The target was ribonuclease P protein component 1 from the TACK group.

Target sequence: MLRITPKNILQHELVGLPVRVVDSTCSNYKGLSGIVVGETYNMLKISQDLKAVKTVPKKECTFEFALDSRVKVWVKGEVILGRPEDRVKRRLKVGW

Starting nanobody, numbered sequentially along the chain: QVQLQESGGGLVQAGGSLRLSCAASGSNFIAKGMGWYRQAPGKQRELVAHSILGFPPDYADSVKGRFTISRDNAKNTVYLQMNSLKPEDTAVYYCNALIYRYGEKLREYWGQGTQVTVSS

Folding the sequences together gives this model.
Amino acid sequence: MLRITPKNILQHELVGLPVRVVDSTCSNYKGLSGIVVGETYNMLKISQDLKAVKTVPKKECTFEFALDSRVKVWVKGEVILGRPEDRVKRRLKVGW
Amino acid sequence: QVQLQESGGGLVQAGGSLRLSCAASGSNFIAKGMGWYRQAPGKQRELVAHSILGFPPDYADSVKGRFTISRDNAKNTVYLQMNSLKPEDTAVYYCNALIYRYGEKLREYWGQGTQVTVSS
């Protein structure tokens, strides 16, 4: 897998990325943080300790992913809908 | 293989300070999370402080304002500065790390623990 960047995150696997829910239509999700441990079409699974897993809907949330210690990206969950195997194969259309 | 080594524990009088260190040995990773837990005799292990890479730390209510977690990501080392220590802080302190390596699942690692004793 290519090194993750802000440019390719929409076509990159998300498991292993530190993540925080920075906005949500449901206030119960706002502020949740951890590491992505799983992903489905509609949901991200987030955990801080591998024992308690929180399952968060992609569509309703905006996520902040930490790509490394300095680079963070805000991603609306609606743009990462889809099974990870399908999303990773998707190509971005380059303008022109 | 990943191994965690704590240091900095000891005996200190109430009101004193200690600084704990924990280094994760091994290569080709940066820990995604590192933190400190503690366990007093006869009690369950509890979270003290946790640091997820790239985000502000989280603290147990009982230590907020007195303890500070920090990290040196290049060395996979986590620190716990413990100020204004109280007898109820007496416990074995354990280092914890969440490590993701390419081709493997996210895994949790624990140190052997270091004793902190706070006398009246």

All structures were computed, and every verdict on binding came from assessing those predictions rather than from measurement.

The first variant changed the binder's Gly54 to Ala and Tyr102 to Ser. Gly54, in CDR2, made a backbone hydrogen bond to target Lys72, while Tyr102, in CDR3, only grazed target Met1. According to the model, the pair probably impaired recognition of the target severely. No reliable binding pose emerged, and the starting design remained the parent. Glycine permits backbone shapes that other residues resist, so alanine may have disturbed the hydrogen bond, although the two changes were not separated.

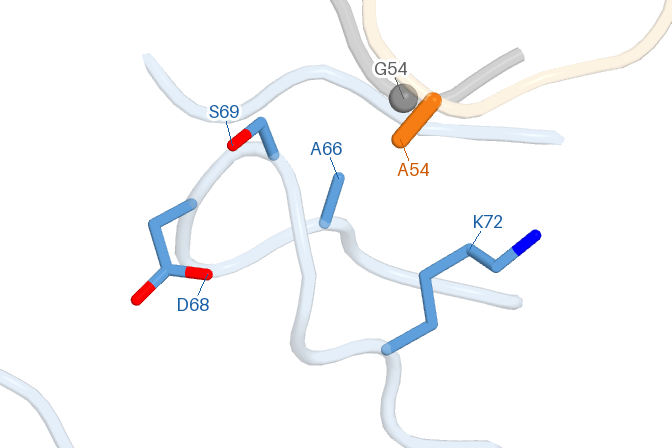
Gly54 to Ala is shown near target Ala66, Asp68, Ser69 and Lys72, with the old residue gray, the new one orange and the target's residues blue. Only one of the repeated predictions is pictured each time, with dashes for its possible hydrogen bonds; the text goes by what most predictions agree on, which may be fewer bonds.

The next variant changed Phe55 to Gln in the binder's CDR2. The phenyl ring lay against target Pro18, Val19, Arg20, Glu64, Ala66 and Lys72, all in strands. In the prediction, this variant looked like a large step backward. It could not be placed on the target with confidence. A flexible, polar amide was probably a poor substitute for a flat ring covering small nonpolar residues and the carbon stems of charged ones.

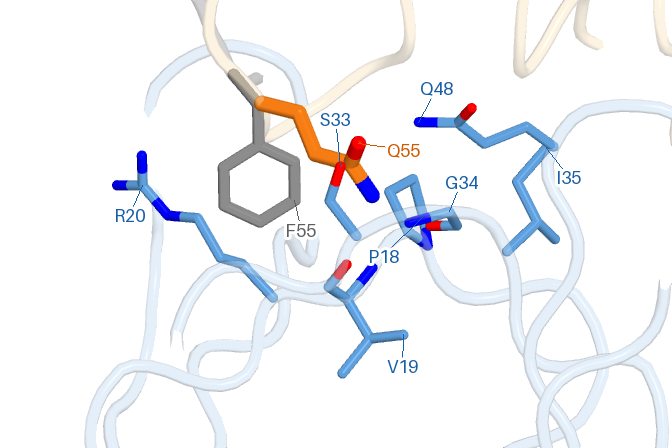
Phe55 to Gln is overlaid on the parent's pose beside target Pro18, Val19 and Arg20.

In CDR3, Leu98 to Ser was combined with Leu106 to Met. Both leucines touched target Ile35 and Leu50, and Leu98 also met target Gln48. For the binder carrying these changes, predicted association was strongly disfavored relative to the parent. There was no dependable complex to inspect. Serine plausibly removed nonpolar cover from the two hydrophobic target residues, though the more flexible methionine may have shared the blame.

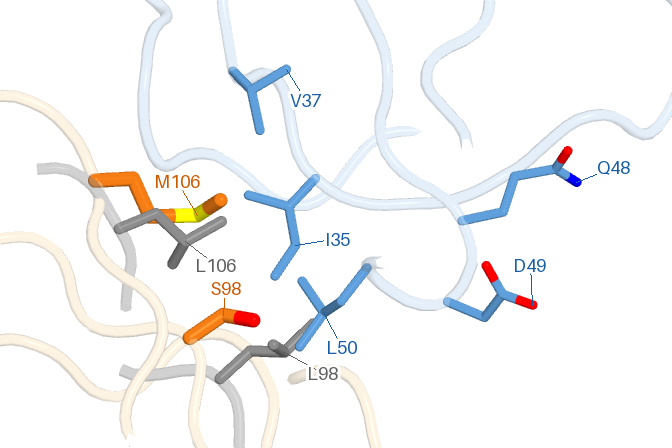
Leu98 to Ser and Leu106 to Met appear with target Ile35, Gln48 and Leu50.

Another variant paired Gly54 to Lys with Arg107 to Asn. The binder's glycine supplied the backbone hydrogen bond to target Lys72, and its arginine brushed target Leu50. The combination was a large predicted loss for binding. The model found no convincing pose. Lysine could have strained the loop or brought a positive charge too near target Lys72, but an effect of losing the arginine could not be excluded.

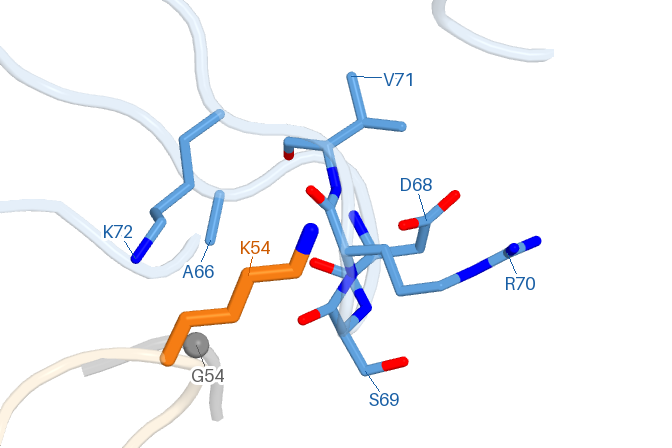
Gly54 to Lys is superimposed on the parent's pose near target Asp68, Arg70 and Lys72.

Two neighbors in the binder were then changed, Phe55 to Val and Pro56 to Gln. Phe55 covered the target strands around Pro18 and Ala66, whereas Pro56 had no consistent contact with the target. With both changes in place, computed binding was much weaker than for the parent. The binder's position became uncertain. Valine was probably too short to replace the ring, and removing proline may also have loosened the loop.

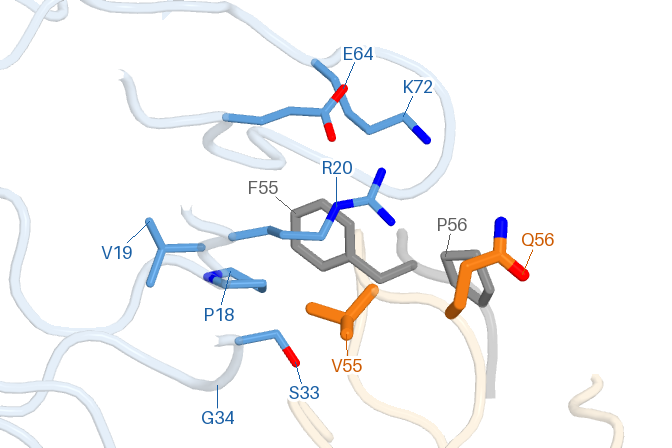
Phe55 to Val and Pro56 to Gln are laid onto the parent's pose by target Pro18, Arg20, Glu64 and Lys72.

Gly54 to Ala and Phe55 to Val were next tried together, altering both the binder residue that hydrogen-bonded to target Lys72 and the ring beside target Pro18. With these changes, the binder's engagement was expected to be greatly impaired. Again no trustworthy pose resulted. Each change had already appeared in an unfavorable pair, which cast suspicion on both without establishing the cost of either.

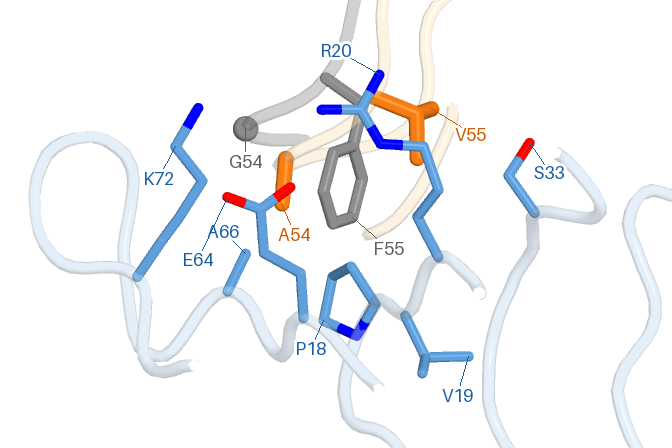
Gly54 to Ala and Phe55 to Val are set on the parent's pose with target Pro18, Val19, Ala66 and Lys72.

The following variant carried Tyr102 to Leu and Leu106 to Ile. In the parent, Tyr102 scarcely reached target Met1, and Leu106 rested on target Ile35 and Leu50. The model indicated that the pair probably impaired recognition. The setback was smaller than the earlier ones, though the pose was still unresolved. Isoleucine branches closer to the backbone than leucine and may have fitted less well, but the lost tyrosine could also have mattered.

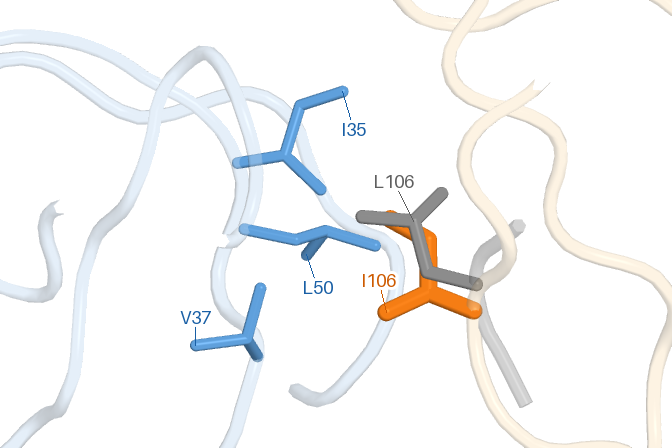
Leu106 to Ile is drawn with target Ile35, Val37 and Leu50.

Leu53 to Arg was then paired with Leu98 to Phe. The binder's Leu53 touched target Ser69, and its Leu98 sat among target Ile35, Gln48 and Leu50. As modelled, the variant looked like a major setback. It yielded no credible arrangement of the two proteins. The ring may have crowded the space at position 98, or arginine may have been hard to accommodate at position 53.

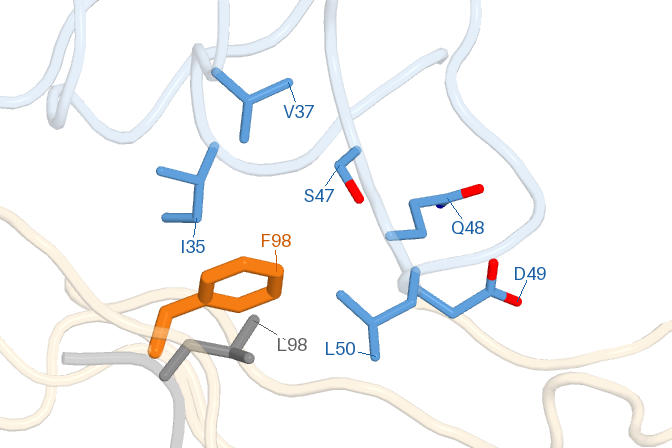
Leu98 to Phe is shown among target Ile35, Gln48, Asp49 and Leu50.

The next changes were Gly33 to Val in CDR1 and Leu98 to Ile in CDR3. Gly33 made only glancing contact with target Ile35, while Leu98 touched that residue along with target Gln48 and Leu50. For this binder, predicted association was favored over the parent, and both changes were carried forward. Val33 now packed against target Ile35, and Ile98 lay against target Asp49 and Leu50. Elsewhere, binder Lys32 gained a hydrogen bond to the backbone of target Gly16, binder Leu106 also reached that glycine, and binder Ile52 lost contact with target Ile35. Valine plausibly took over the covering of Ile35 as isoleucine settled against the target loop, although neither change could be credited alone.

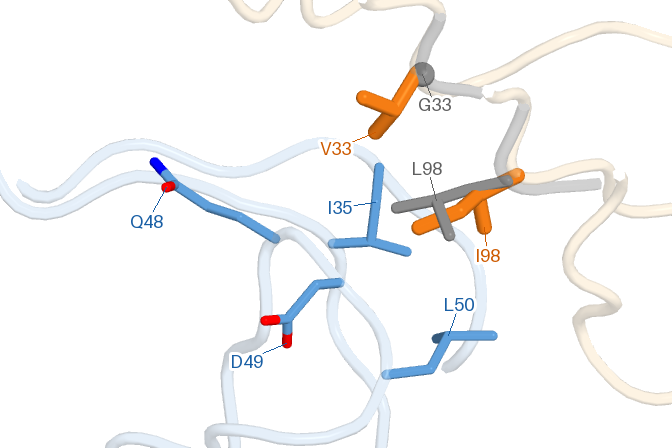
Gly33 to Val and Leu98 to Ile appear beside target Ile35, Asp49 and Leu50.

On this new parent, Ile52 was changed to Tyr. The isoleucine, in CDR2, rested against target Ser33. The change was computed to be a heavy loss for binding. No pose could be assigned with confidence. The likeliest reading was that a long, rigid aromatic side chain did not fit where the compact isoleucine met the target strand.

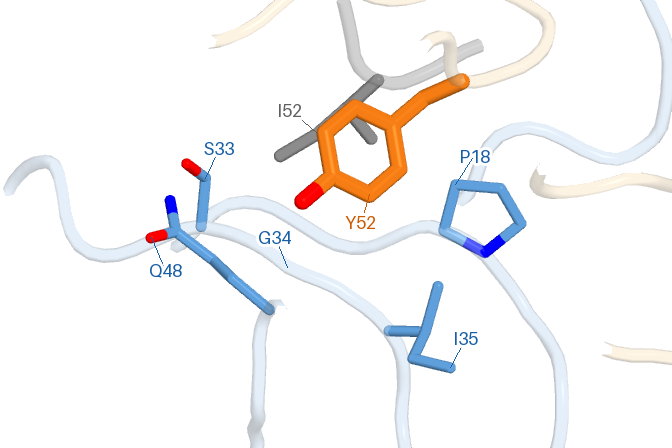
Ile52 to Tyr is pictured with target Ser33, Gly34 and Ile35.

The binder's Phe55 was then changed to Leu. Its ring still spanned target Pro18, Val19, Arg20, Glu64, Ala66 and Lys72. With leucine in place, predicted binding was weaker than for the parent. Leu55 kept the contacts with Pro18 and Val19 but gave up the rest. Taken with the glutamine and valine variants, this suggested that nonpolar character helped, but that the site also called for the breadth of the ring.

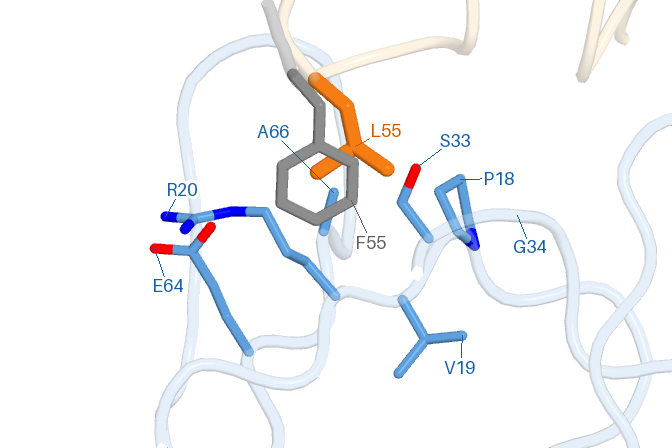
Phe55 to Leu is displayed against target Pro18, Val19, Arg20, Glu64 and Ala66.

Another single change was Leu106 to Phe, at a binder position that touched target Gly16, Ile35 and Leu50. Engagement with the target was expected to be enhanced, and this variant became the parent. Phe106 kept those contacts and added target Val15 and Val37. Binder Tyr100 also reached target Val15, binder Ile52 met target Gly34, and binder Tyr102 formed a hydrogen bond to target Glu13, while binder Lys32 lost its packing against target Ile35. The larger ring apparently filled out a hydrophobic patch that leucine had only partly covered.

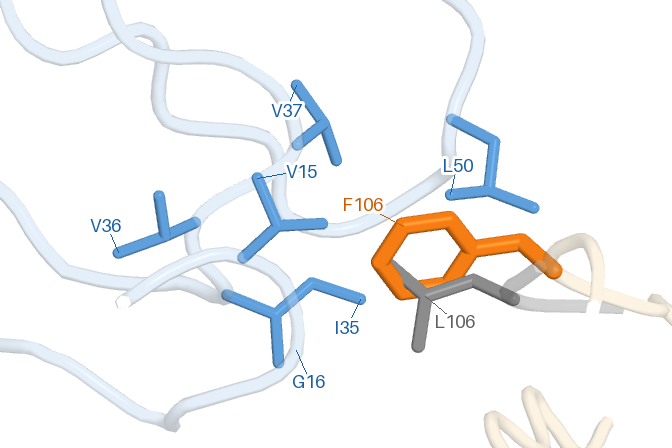
Leu106 to Phe is shown with target Val15, Gly16, Ile35, Val37 and Leu50.

Ile98 to Gly followed, at the binder position lying against target Asp49 and Leu50. By the model's account, the change probably impaired recognition severely. The complex no longer had a well-defined pose. Removing the side chain presumably left a gap beside target Leu50 and made CDR3 more flexible, a reading consistent with the earlier variant that contained Ser98.

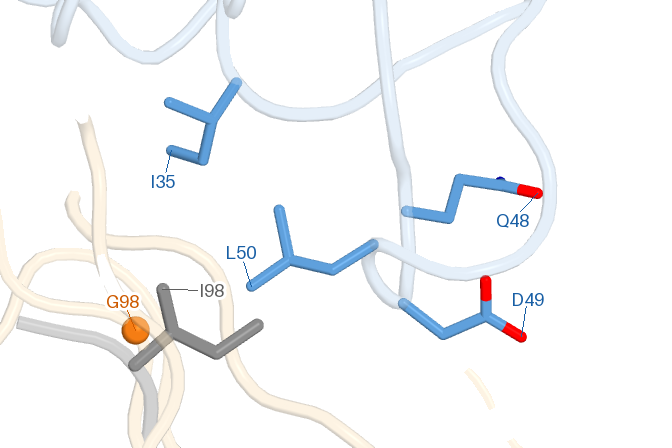
Ile98 to Gly is drawn near target Ile35, Asp49 and Leu50.

Tyr102 to Ser was now tried alone. In this parent, the tyrosine touched target Met1 and Glu13 and hydrogen-bonded to the latter. In the prediction, the variant looked like an even trade, and the parent was kept. Ser102 only skimmed Glu13, so the tyrosine's contacts seemed to contribute little, perhaps because water could satisfy the glutamate equally well. This also pointed toward Gly54 to Ala as the damaging change in the first variant, though that parent had been different.

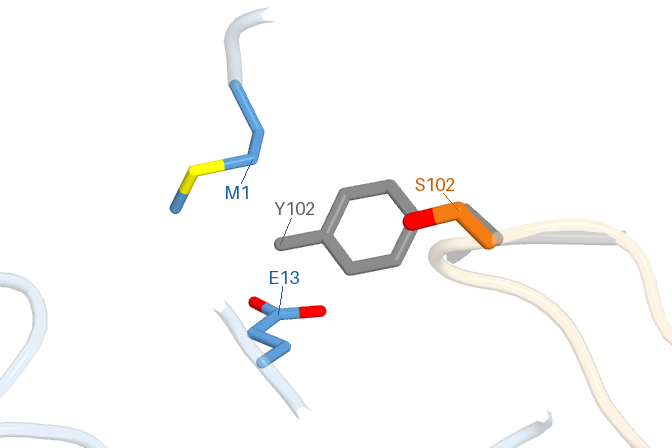
Tyr102 to Ser appears with target Met1 and Glu13.

Phe55 to Gln was next combined with Tyr100 to Glu. The binder's Phe55 covered the strand surface around target Pro18, and its Tyr100 lay over target Val15 and Gly16. Modelled association was strongly disfavored relative to the parent. No reliable placement was found. Because Gln55 alone had been very damaging in the starting design, it could have explained the result, leaving the effect of Glu100 unknown.

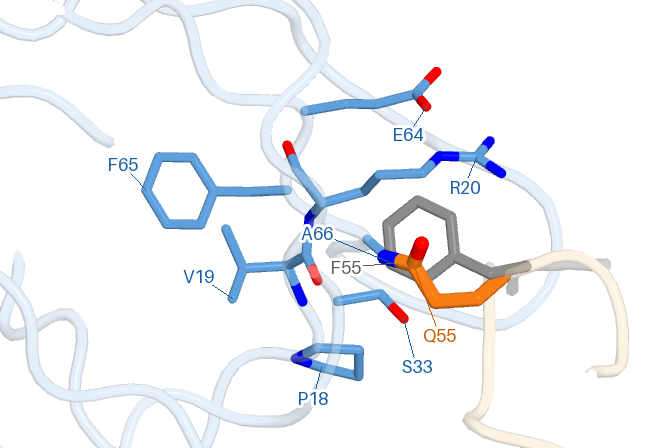
Phe55 to Gln is overlaid on the parent's pose near target Pro18, Arg20, Glu64 and Ala66.

In CDR2, His50 to Arg was paired with Leu53 to Tyr. The histidine touched and hydrogen-bonded to target Gln48, and the leucine met target Ser69. Together the changes were a predicted gain for binding, and both passed into the parent. Arg50 preserved the interactions with Gln48, while Tyr53 lay against target Pro18, Ala66 and Asp68 and hydrogen-bonded to the Asp68 backbone. Binder Lys32 regained target Ile35 and formed a salt bridge with target Asp68. Meanwhile, binder Ile52 lost contact with target Ser33, as did binder Phe55 with target Lys72. The new contacts suggested that tyrosine, offering both a ring and a hydroxyl, suited this junction of strand and loop, but its contribution was not isolated.

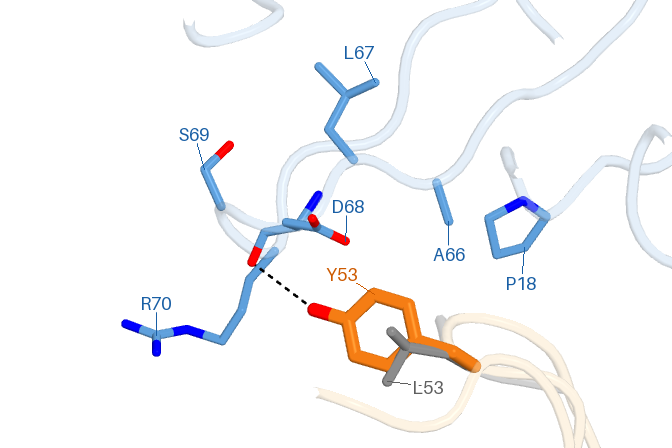
Leu53 to Tyr is pictured beside target Pro18, Ala66, Asp68 and Ser69.

Ile30 to Tyr was then combined with Arg50 to Gln. The binder's Ile30 lightly touched target Asp68, and its Arg50 packed against and hydrogen-bonded to target Gln48. With these changes in place, computed binding was weaker than for the parent, which was retained. Tyr30 made no persistent target contact, and Gln50 hydrogen-bonded to the backbone of Gln48 without the former packing. Binder Tyr53 also lost its hydrogen bond to the target Asp68 backbone. Those losses may have explained the decline, and either change could have contributed.

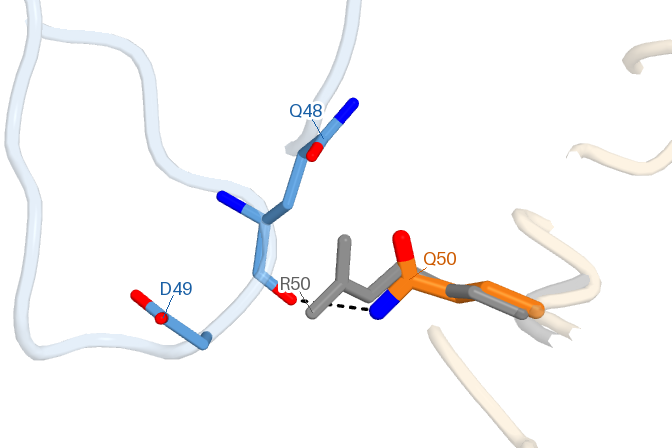
Arg50 to Gln is shown with target Gln48 and Asp49.

The best design overall therefore carried Gly33 to Val, His50 to Arg, Leu53 to Tyr, Leu98 to Ile and Leu106 to Phe. Its interface was modelled with confidence, and its predicted binding was far better than that of the starting nanobody.

Final sequence: QVQLQESGGGLVQAGGSLRLSCAASGSNFIAKVMGWYRQAPGKQRELVARSIYGFPPDYADSVKGRFTISRDNAKNTVYLQMNSLKPEDTAVYYCNAIIYRYGEKFREYWGQGTQVTVSS

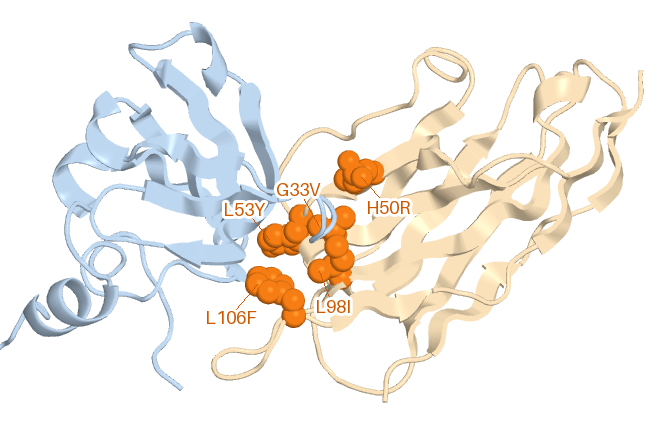
The whole final complex is shown with the target pale blue, the binder pale orange and the side chains that differ from the start as orange spheres.

The predictions favored a binder that covered two largely nonpolar target patches with aromatic rings: Phe55 on the strands around Pro18, Val19 and Ala66, and Phe106 across Val15, Ile35, Val37 and Leu50. Leucine was inferior at both positions. A medium-sized aliphatic side chain was favored at binder position 98, beside target Leu50, with Ile98 and Val33 succeeding as a pair. Arg50 and Tyr53 were likewise favored together, offering packing and hydrogen bonds to target Gln48 and Asp68. Salt bridges from binder Lys32 to target Asp68 and from binder Glu108 to target Lys51 were present but untested, while the hydrogen bond from binder Tyr102 appeared dispensable.

The predictions argued against a smaller or polar residue at binder position 55, removal of the side chain at 98, and the bulk of tyrosine at 52. They also supported keeping Gly54, with its backbone hydrogen bond to target Lys72, although it was only ever replaced alongside another change. Added bulk was favored where the target appeared to offer more surface to cover.